The target is a LytT family two-component response regulator from Pseudarcicella hirudinis, possibly just one domain of it.

Target sequence: MNTLTTFPQSTIIPGIMPGNGNYAQAKPLSIYINKKTKYINIDDIVMLQGESNYTFIYLTNGKKILLSKTLKDFEAILTLHPFVRIHKSYLINLNYLQSFEVKHEYFVVMKTGQKVDISRRKKVAFQRKATAYLSGRQHFDWVL

Starting minibinder sequence: MPSIYDNEENRRVFSRIAEEYVTPEQRAEFEEVFARYSGKEQARELLRLLRKYLPDGVEVGEVQ

In silico complex, binder last:
Amino acid sequence: MNTLTTFPQSTIIPGIMPGNGNYAQAKPLSIYINKKTKYINIDDIVMLQGESNYTFIYLTNGKKILLSKTLKDFEAILTLHPFVRIHKSYLINLNYLQSFEVKHEYFVVMKTGQKVDISRRKKVAFQRKATAYLSGRQHFDWVL
Amino acid sequence: MPSIYDNEENRRVFSRIAEEYVTPEQRAEFEEVFARYSGKEQARELLRLLRKYLPDGVEVGEVQ
């Protein structure tokens, strides 16, 4: 029985990106790498992985950046973007969600290839946020 | 709020990162840092070692 749910992805956009709204107004993440300032477009973040006081940021280009800030701190920074906490250690961007299962196993598959567990405590919140995202995206696609 | 300068936390976090990205031979340098340094200085040296051994495409930064 196929229990995977294929999620509408930003990569299947028919020439229209839903990024001209609040996301276009969001400030980039400002970071220092080797004493040089770099700016990370939040729309390029696929997911974040927390390691206590540190967080790995996974980018669409396959790069990762380790930053000295907690996953909880990033949740607060990212409140205007479609990120969802699916695990104590993982925050994912729904724009890059490829598919998920929540019946027999609890996991997501990201467009960039990562398979990440959904903790049981996060299952309901994930489903709620994924549903809200789909509703907003269906409305957005229809109007545009 | 946990401090990134706690020696026990440093060991736990950086050992996990090193396990994924660093060979067993390279880990000897991490163990030397755990033994030789503490607190803030230890974290700084661990980040320096990560920058040295992390593969292309994995970088270490600081939020402004």
């Amino acid at each position: 029985m196929n229990t995977l749910t294929t999620f509408p992805q930003s990569t299947i956009i028919p020439g229209i990106m839903p990024g001209n709204g609040n996301y276009a107004q969001a400030k980039p993440l400002s970071i220092y790498i080797n004493k040089k300032t770099k700016y990370i477009n939040i729309d390029d973040i696929v997911m974040l992985q927390g390691e206590s006081n540190y967080t790995f940021i996974y980018l669409t280009n396959g790069k990762k950046i380790l930053l000295s800030k907690t996953l909880k701190d990033f949740e607060a920074i990212l409140t205007l973007h479609p990120f969802v906490r699916i695990h104590k250690s993982y925050l994912i961007n729904l724009n890059y969600l490829q598919s998920f299962e929540v019946k027999h196993e609890y996991f997501v598959v990201m467009k960039t290839g990562q398979k990440v567990d959904i903790s049981r405590r996060k299952k309901v919140a994930f489903q709620r946020k994924a549903t809200a995202y789909l509703s907003g995206r269906q409305h957005f696609d229809w109007v545009l | 709020m946990p401090s990134i300068y706690d020696n026990e936390e440093n060991r736990r976090v950086f050992s996990r990162i090193a396990e994924e990205y660093v060979t067993p031979e390279q880990r000897a340098e991490f163990e030397e840092v755990f033994a030789r340094y503490s607190g803030k200085e230890q974290a700084r040296e661990l980040l320096r070692l990560l920058r040295k051994y992390l593969p292309d495409g994995v970088e270490v930064g600081e939020v402004q």

All structures and effects described here are computed predictions, not measurements.

The first design makes the change V22L in the starting binder, our initial reference, and is predicted to bind the target about equally well. Neither valine nor leucine keeps a steady target contact from this loop position, so the extra carbon seems to add nothing. Binder Ile4 stops resting against target Asn53, at little apparent cost. The reference stays.

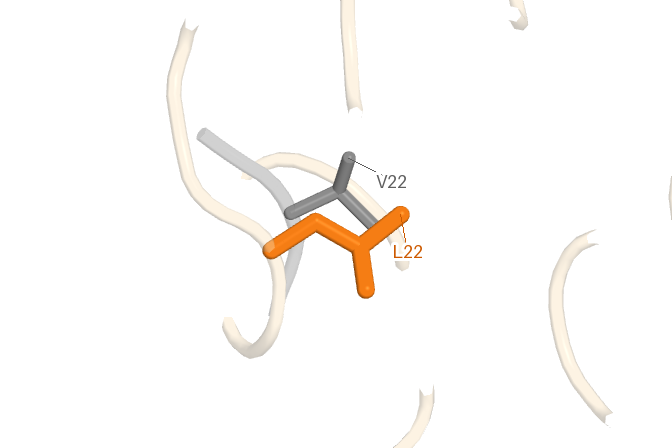
V22L in close-up, with the old side chain gray and the new one orange; target residues would be blue, but none is near enough to draw. Only one of the repeated predictions is pictured each time, with dashes for its possible hydrogen bonds; the text follows the consensus of the predictions, so the two can differ.

For V63S, predicted binding is far lower. Binder Val63, in the C-terminal loop, nestles against target Leu67, Lys69 and Phe74. Serine keeps only Lys69, and neighboring binder Gln64 loses a hydrogen bond to target Ser30 and its packing against Ile31. A small polar group probably cannot cover this greasy patch or steady the tail. Valine is retained.

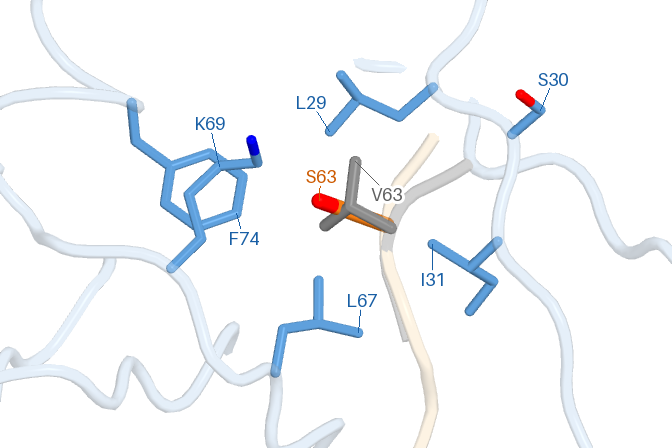
V63S with target Leu67, Lys69, Phe74 and Leu29 to Ile31.

Once Y21S is in the sequence, expected affinity drops sharply. Binder Tyr21 reaches from the first helix to hydrogen-bond with target Lys64, whereas the serine design has no reliably modelled position on the target. Serine also has a hydroxyl, but likely lacks the reach and bulk that the ring provides. The change is dropped.

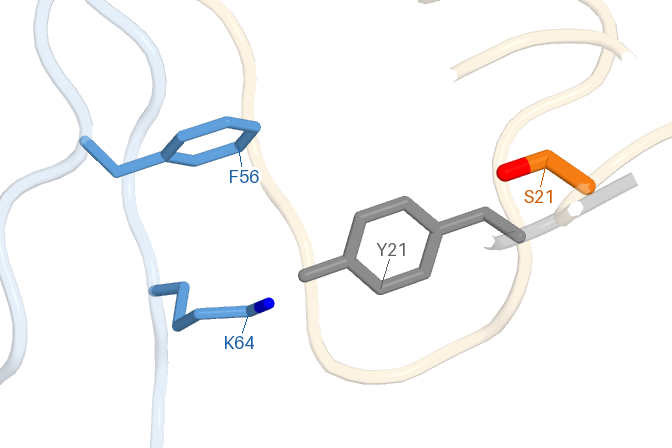
Y21S beside target Phe56 and Lys64.

Next to the reference, the V58A design is predicted to bind much worse. Val58 sits in the binder's short strand and leans on target Lys64. With alanine, the complex becomes uncertain. Branched valine suits a strand and offers more nonpolar surface to a lysine's carbon chain, and either property may matter. Val58 stays.

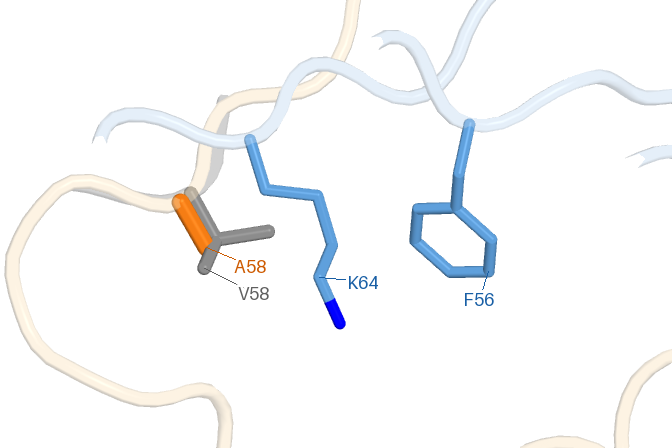
V58A near target Phe56 and Lys64.

For G61K, computed binding falls steeply. Binder Gly61, just past the strand, forms a backbone hydrogen bond with target Leu66, and the lysine design finds no dependable binding mode. Glycine can approach closely and bend in ways other residues cannot, so a side chain may disrupt this pairing. Glycine is kept.

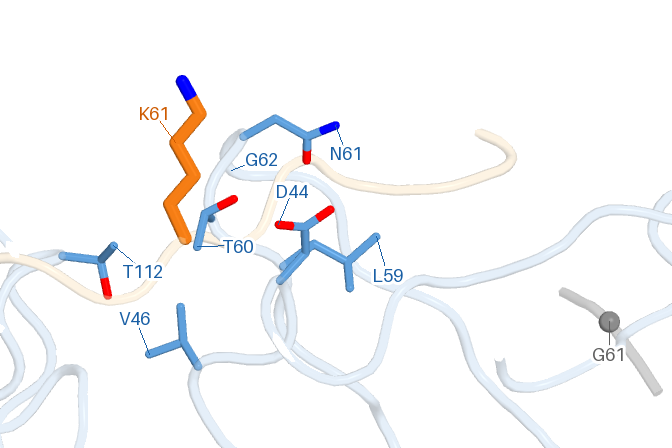
G61K laid onto the reference's pose, with target residues including Asp44, Val46 and Leu59 to Gly62.

With Q42M in the sequence, predicted affinity is higher. Position 42 lies in the binder's third helix, where neither glutamine nor methionine touches the target consistently, so contacts do not explain the gain. Methionine might help the binder's own packing, but that is a guess. This design becomes the reference.

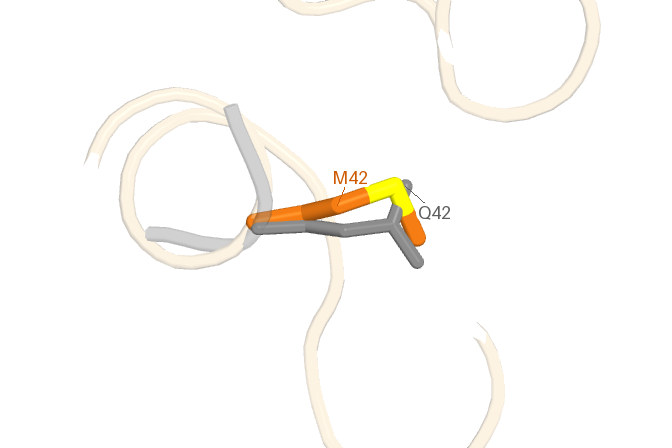
Q42M, with no target residue near enough to draw.

Against this new reference, the I17T design is modelled to bind far worse. Binder Ile17, in the first helix, lies against target Phe56. After the change, the binder cannot be placed with confidence. Threonine is branched too, but smaller and polar, which probably makes it a poor partner for an aromatic ring. Isoleucine remains.

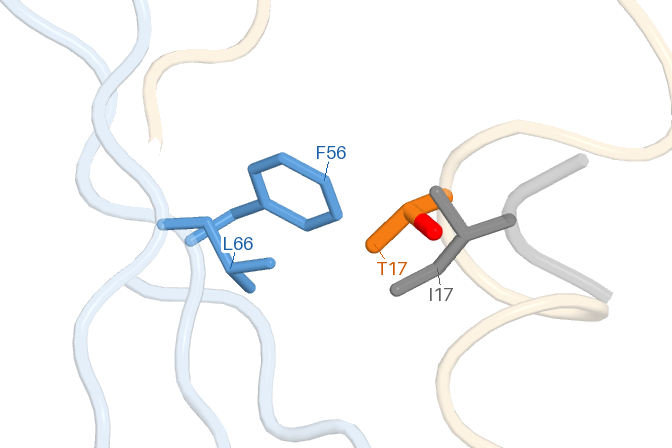
I17T laid onto the reference's pose, with target Phe56 and Leu66.

For E62L, predicted binding is much lower, and no trustworthy complex emerges. Binder Glu62, in the C-terminal loop, hydrogen-bonds to target Tyr32 backbone to backbone. Leucine could in principle do the same, so that contact does not account for the loss. The change is discarded.

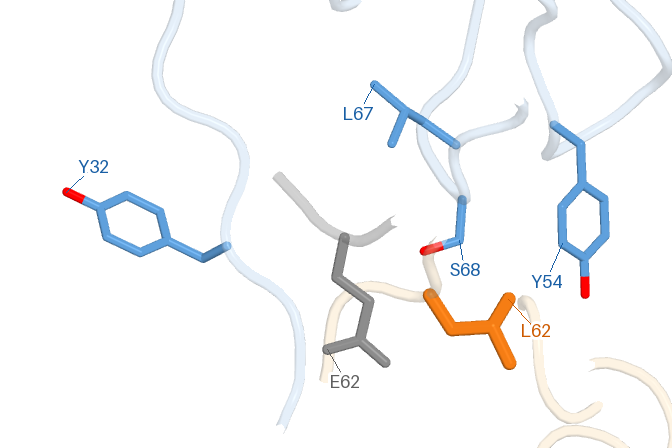
E62L among target Tyr32, Tyr54, Leu67 and Ser68.

Once G61I is in place, expected affinity is far lower. The glycine's backbone bond to target Leu66 again gives way to an uncertain arrangement. Since a charged, flexible side chain and a nonpolar, branched one both fare badly, the likely issue is space or backbone shape rather than charge. Gly61 stays.

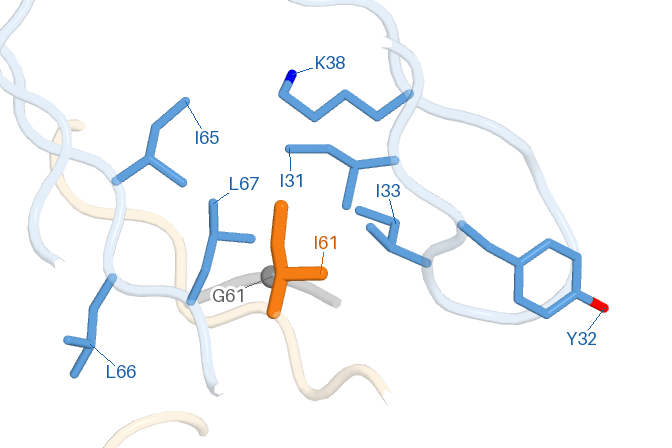
G61I with target residues including Ile31 to Ile33 and Ile65 to Leu67.

Compared with the reference, the S3N design is predicted to bind about as well. In the binder's N-terminal loop, either residue makes a backbone hydrogen bond to target Asn53. Asparagine adds some packing there, while binder Pro2 loses its own bond to Asn53. These shifts may cancel, and the reference is unchanged.

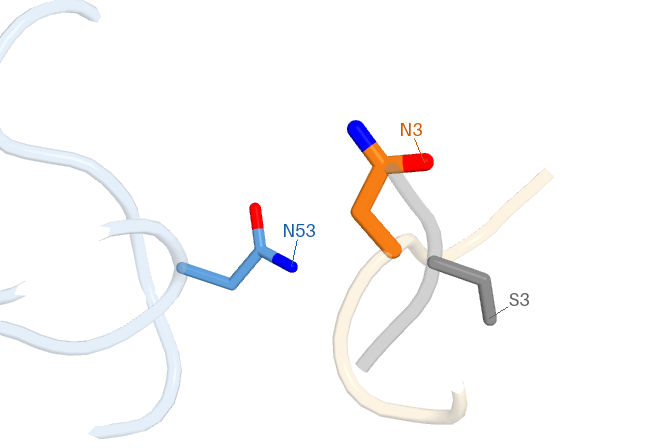
S3N next to target Asn53.

For Q64E, computed binding is lower. Gln64, the binder's last residue, pairs its backbone with target Ser30, hydrogen-bonds to Ser30 and Thr37, and fits against Ser30, Ile31 and Tyr32. Glutamate keeps only the packing on Tyr32. It has nearly the same shape, but its charged end cannot donate a hydrogen bond, which may undo the network. Glutamine is retained.

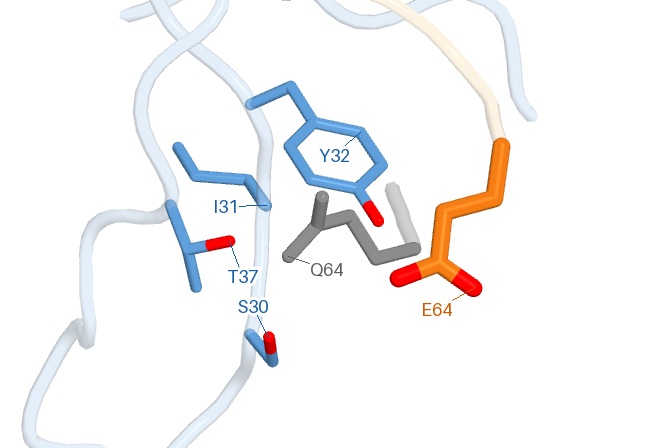
Q64E with target Ser30, Ile31, Tyr32 and Thr37.

With Q64K instead, predicted affinity also falls. Lysine likewise touches only target Tyr32, giving up the bonds to Ser30 and Thr37 and the contact with Ile31. Opposite charges produce the same losses, suggesting that the site prefers a neutral amide able both to donate and to accept hydrogen bonds. Gln64 stays.

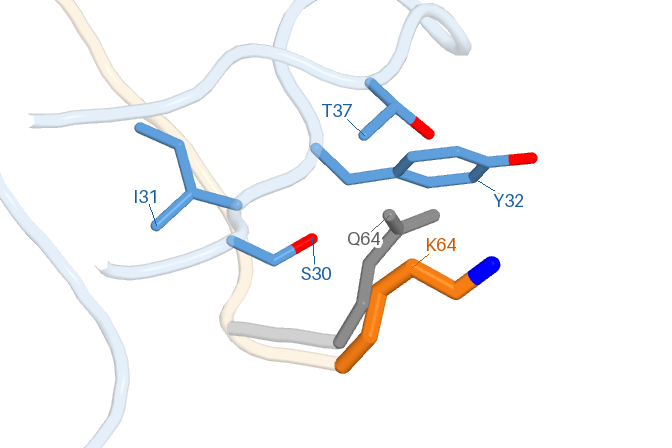
Q64K with target Ser30, Ile31, Tyr32 and Thr37.

Next to the reference, the V60A design is expected to bind much worse. Val60, in the binder's strand, only grazes target Tyr32, Ile33 and Leu66. Alanine still brushes the latter two, and binder Ile4 gains contact with target Ser68. Such small shifts hardly explain the drop; perhaps valine holds the strand in shape. It is kept.

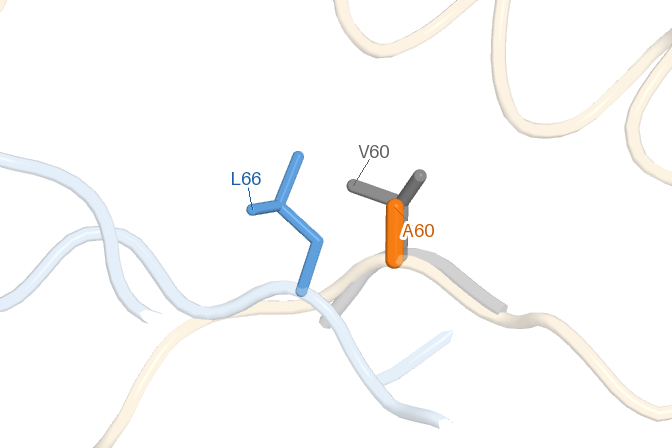
V60A near target Leu66.

For V13S, predicted binding is far lower. Binder Val13, in the first helix, sits against target Glu51, and the serine design has no well-defined placement. Although glutamate is charged, its stem is nonpolar, and valine probably covers that surface better than serine can. The change is set aside.

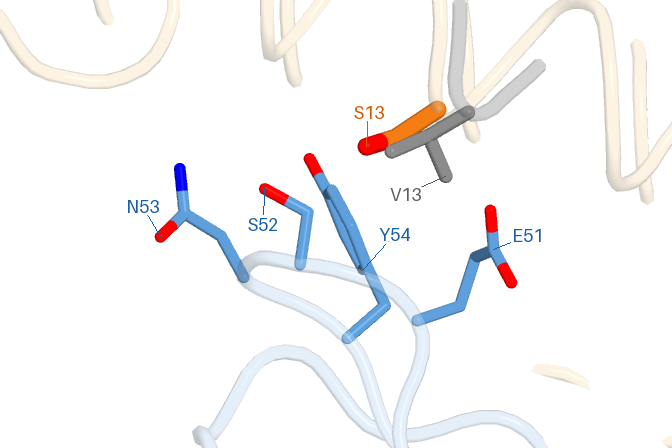
V13S facing target Glu51, Ser52, Asn53 and Tyr54.

Once E9D is in the sequence, expected affinity is higher. Binder Glu9, in the first helix, both hydrogen-bonds to and presses against target Ser52. Aspartate keeps the bond without the packing. Meanwhile, binder Met1 settles against target Ser52 and Asn53, and binder Arg12 gains a salt bridge to target Glu51. The shorter acid may let this region seat more closely. This design, which also carries Q42M, becomes the reference.

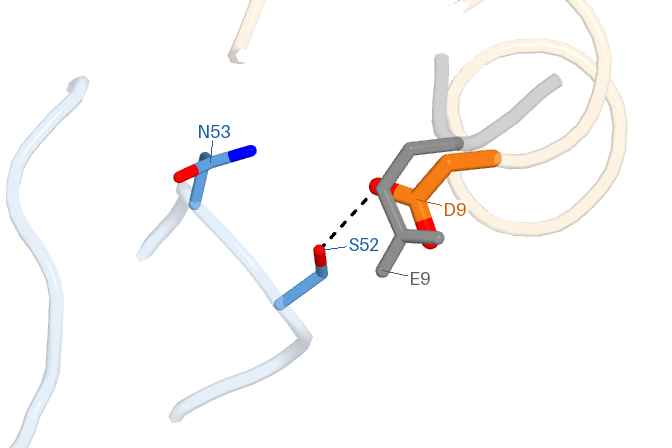
E9D beside target Ser52 and Asn53.

Relative to that reference, the F14W design is predicted to bind far worse. Binder Phe14, in the first helix, packs against target Tyr54, but with tryptophan the complex is no longer modelled reliably. The larger double ring may not fit where phenylalanine does. Phe14 is retained.

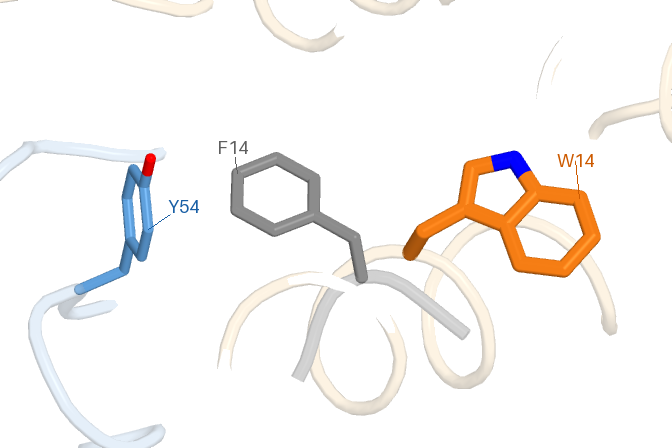
F14W with target Tyr54.

For F14Y, computed binding is also much lower. Tyrosine adds only a hydroxyl, yet the binder again lacks a convincing placement in which to meet target Tyr54. Both replacements add bulk and a polar group, so this position probably needs a snug, fully nonpolar ring. The reference stands.

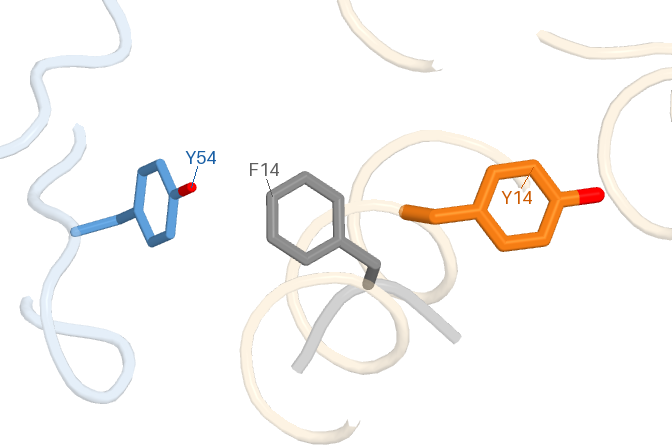
F14Y with target Tyr54.

The best design overall combines Q42M and E9D. It is predicted to bind far better than the starting binder, with a confidently modelled interface.

Final sequence: MPSIYDNEDNRRVFSRIAEEYVTPEQRAEFEEVFARYSGKEMARELLRLLRKYLPDGVEVGEVQ

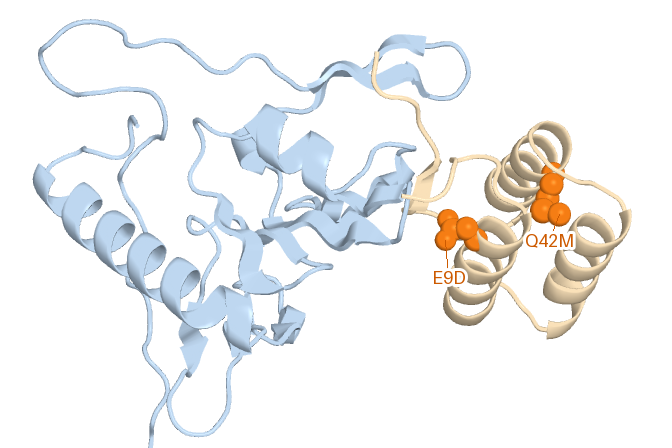
The final complex, with the target pale blue, the binder pale orange and the side chains that differ from the start as orange spheres.

The predictions favor a binder that holds this target with both a helix and an extended C-terminal segment. On the helix, they favor nonpolar Val13 against target Glu51, Phe14 against Tyr54, Ile17 against Phe56 and Leu66, and Tyr21 reaching Phe56 and Lys64. The short acid of binder Asp9 suits target Ser52, while binder Arg12 and Arg16 complement the charge of target Glu51.

Along the extended segment, binder Gly57, Glu59, Gly61, Glu62 and Gln64 make backbone hydrogen bonds with target Lys64, Leu66, Tyr32 and Ser30. Here the predictions favor branched valines at binder positions 58 and 60, glycine at 61, glutamate over leucine at 62, a hydrophobic side chain at 63 for target Leu67 and Phe74, and a neutral amide at 64 for target Ser30 and Thr37. Away from the interface, methionine is preferred to glutamine at binder position 42, and modest changes at 3 and 22 make little difference.

What the predictions disfavor in the binder is swapping its packing residues for smaller or more polar ones, enlarging Phe14, placing a bulky side chain at 61, or putting a charged side chain at 64.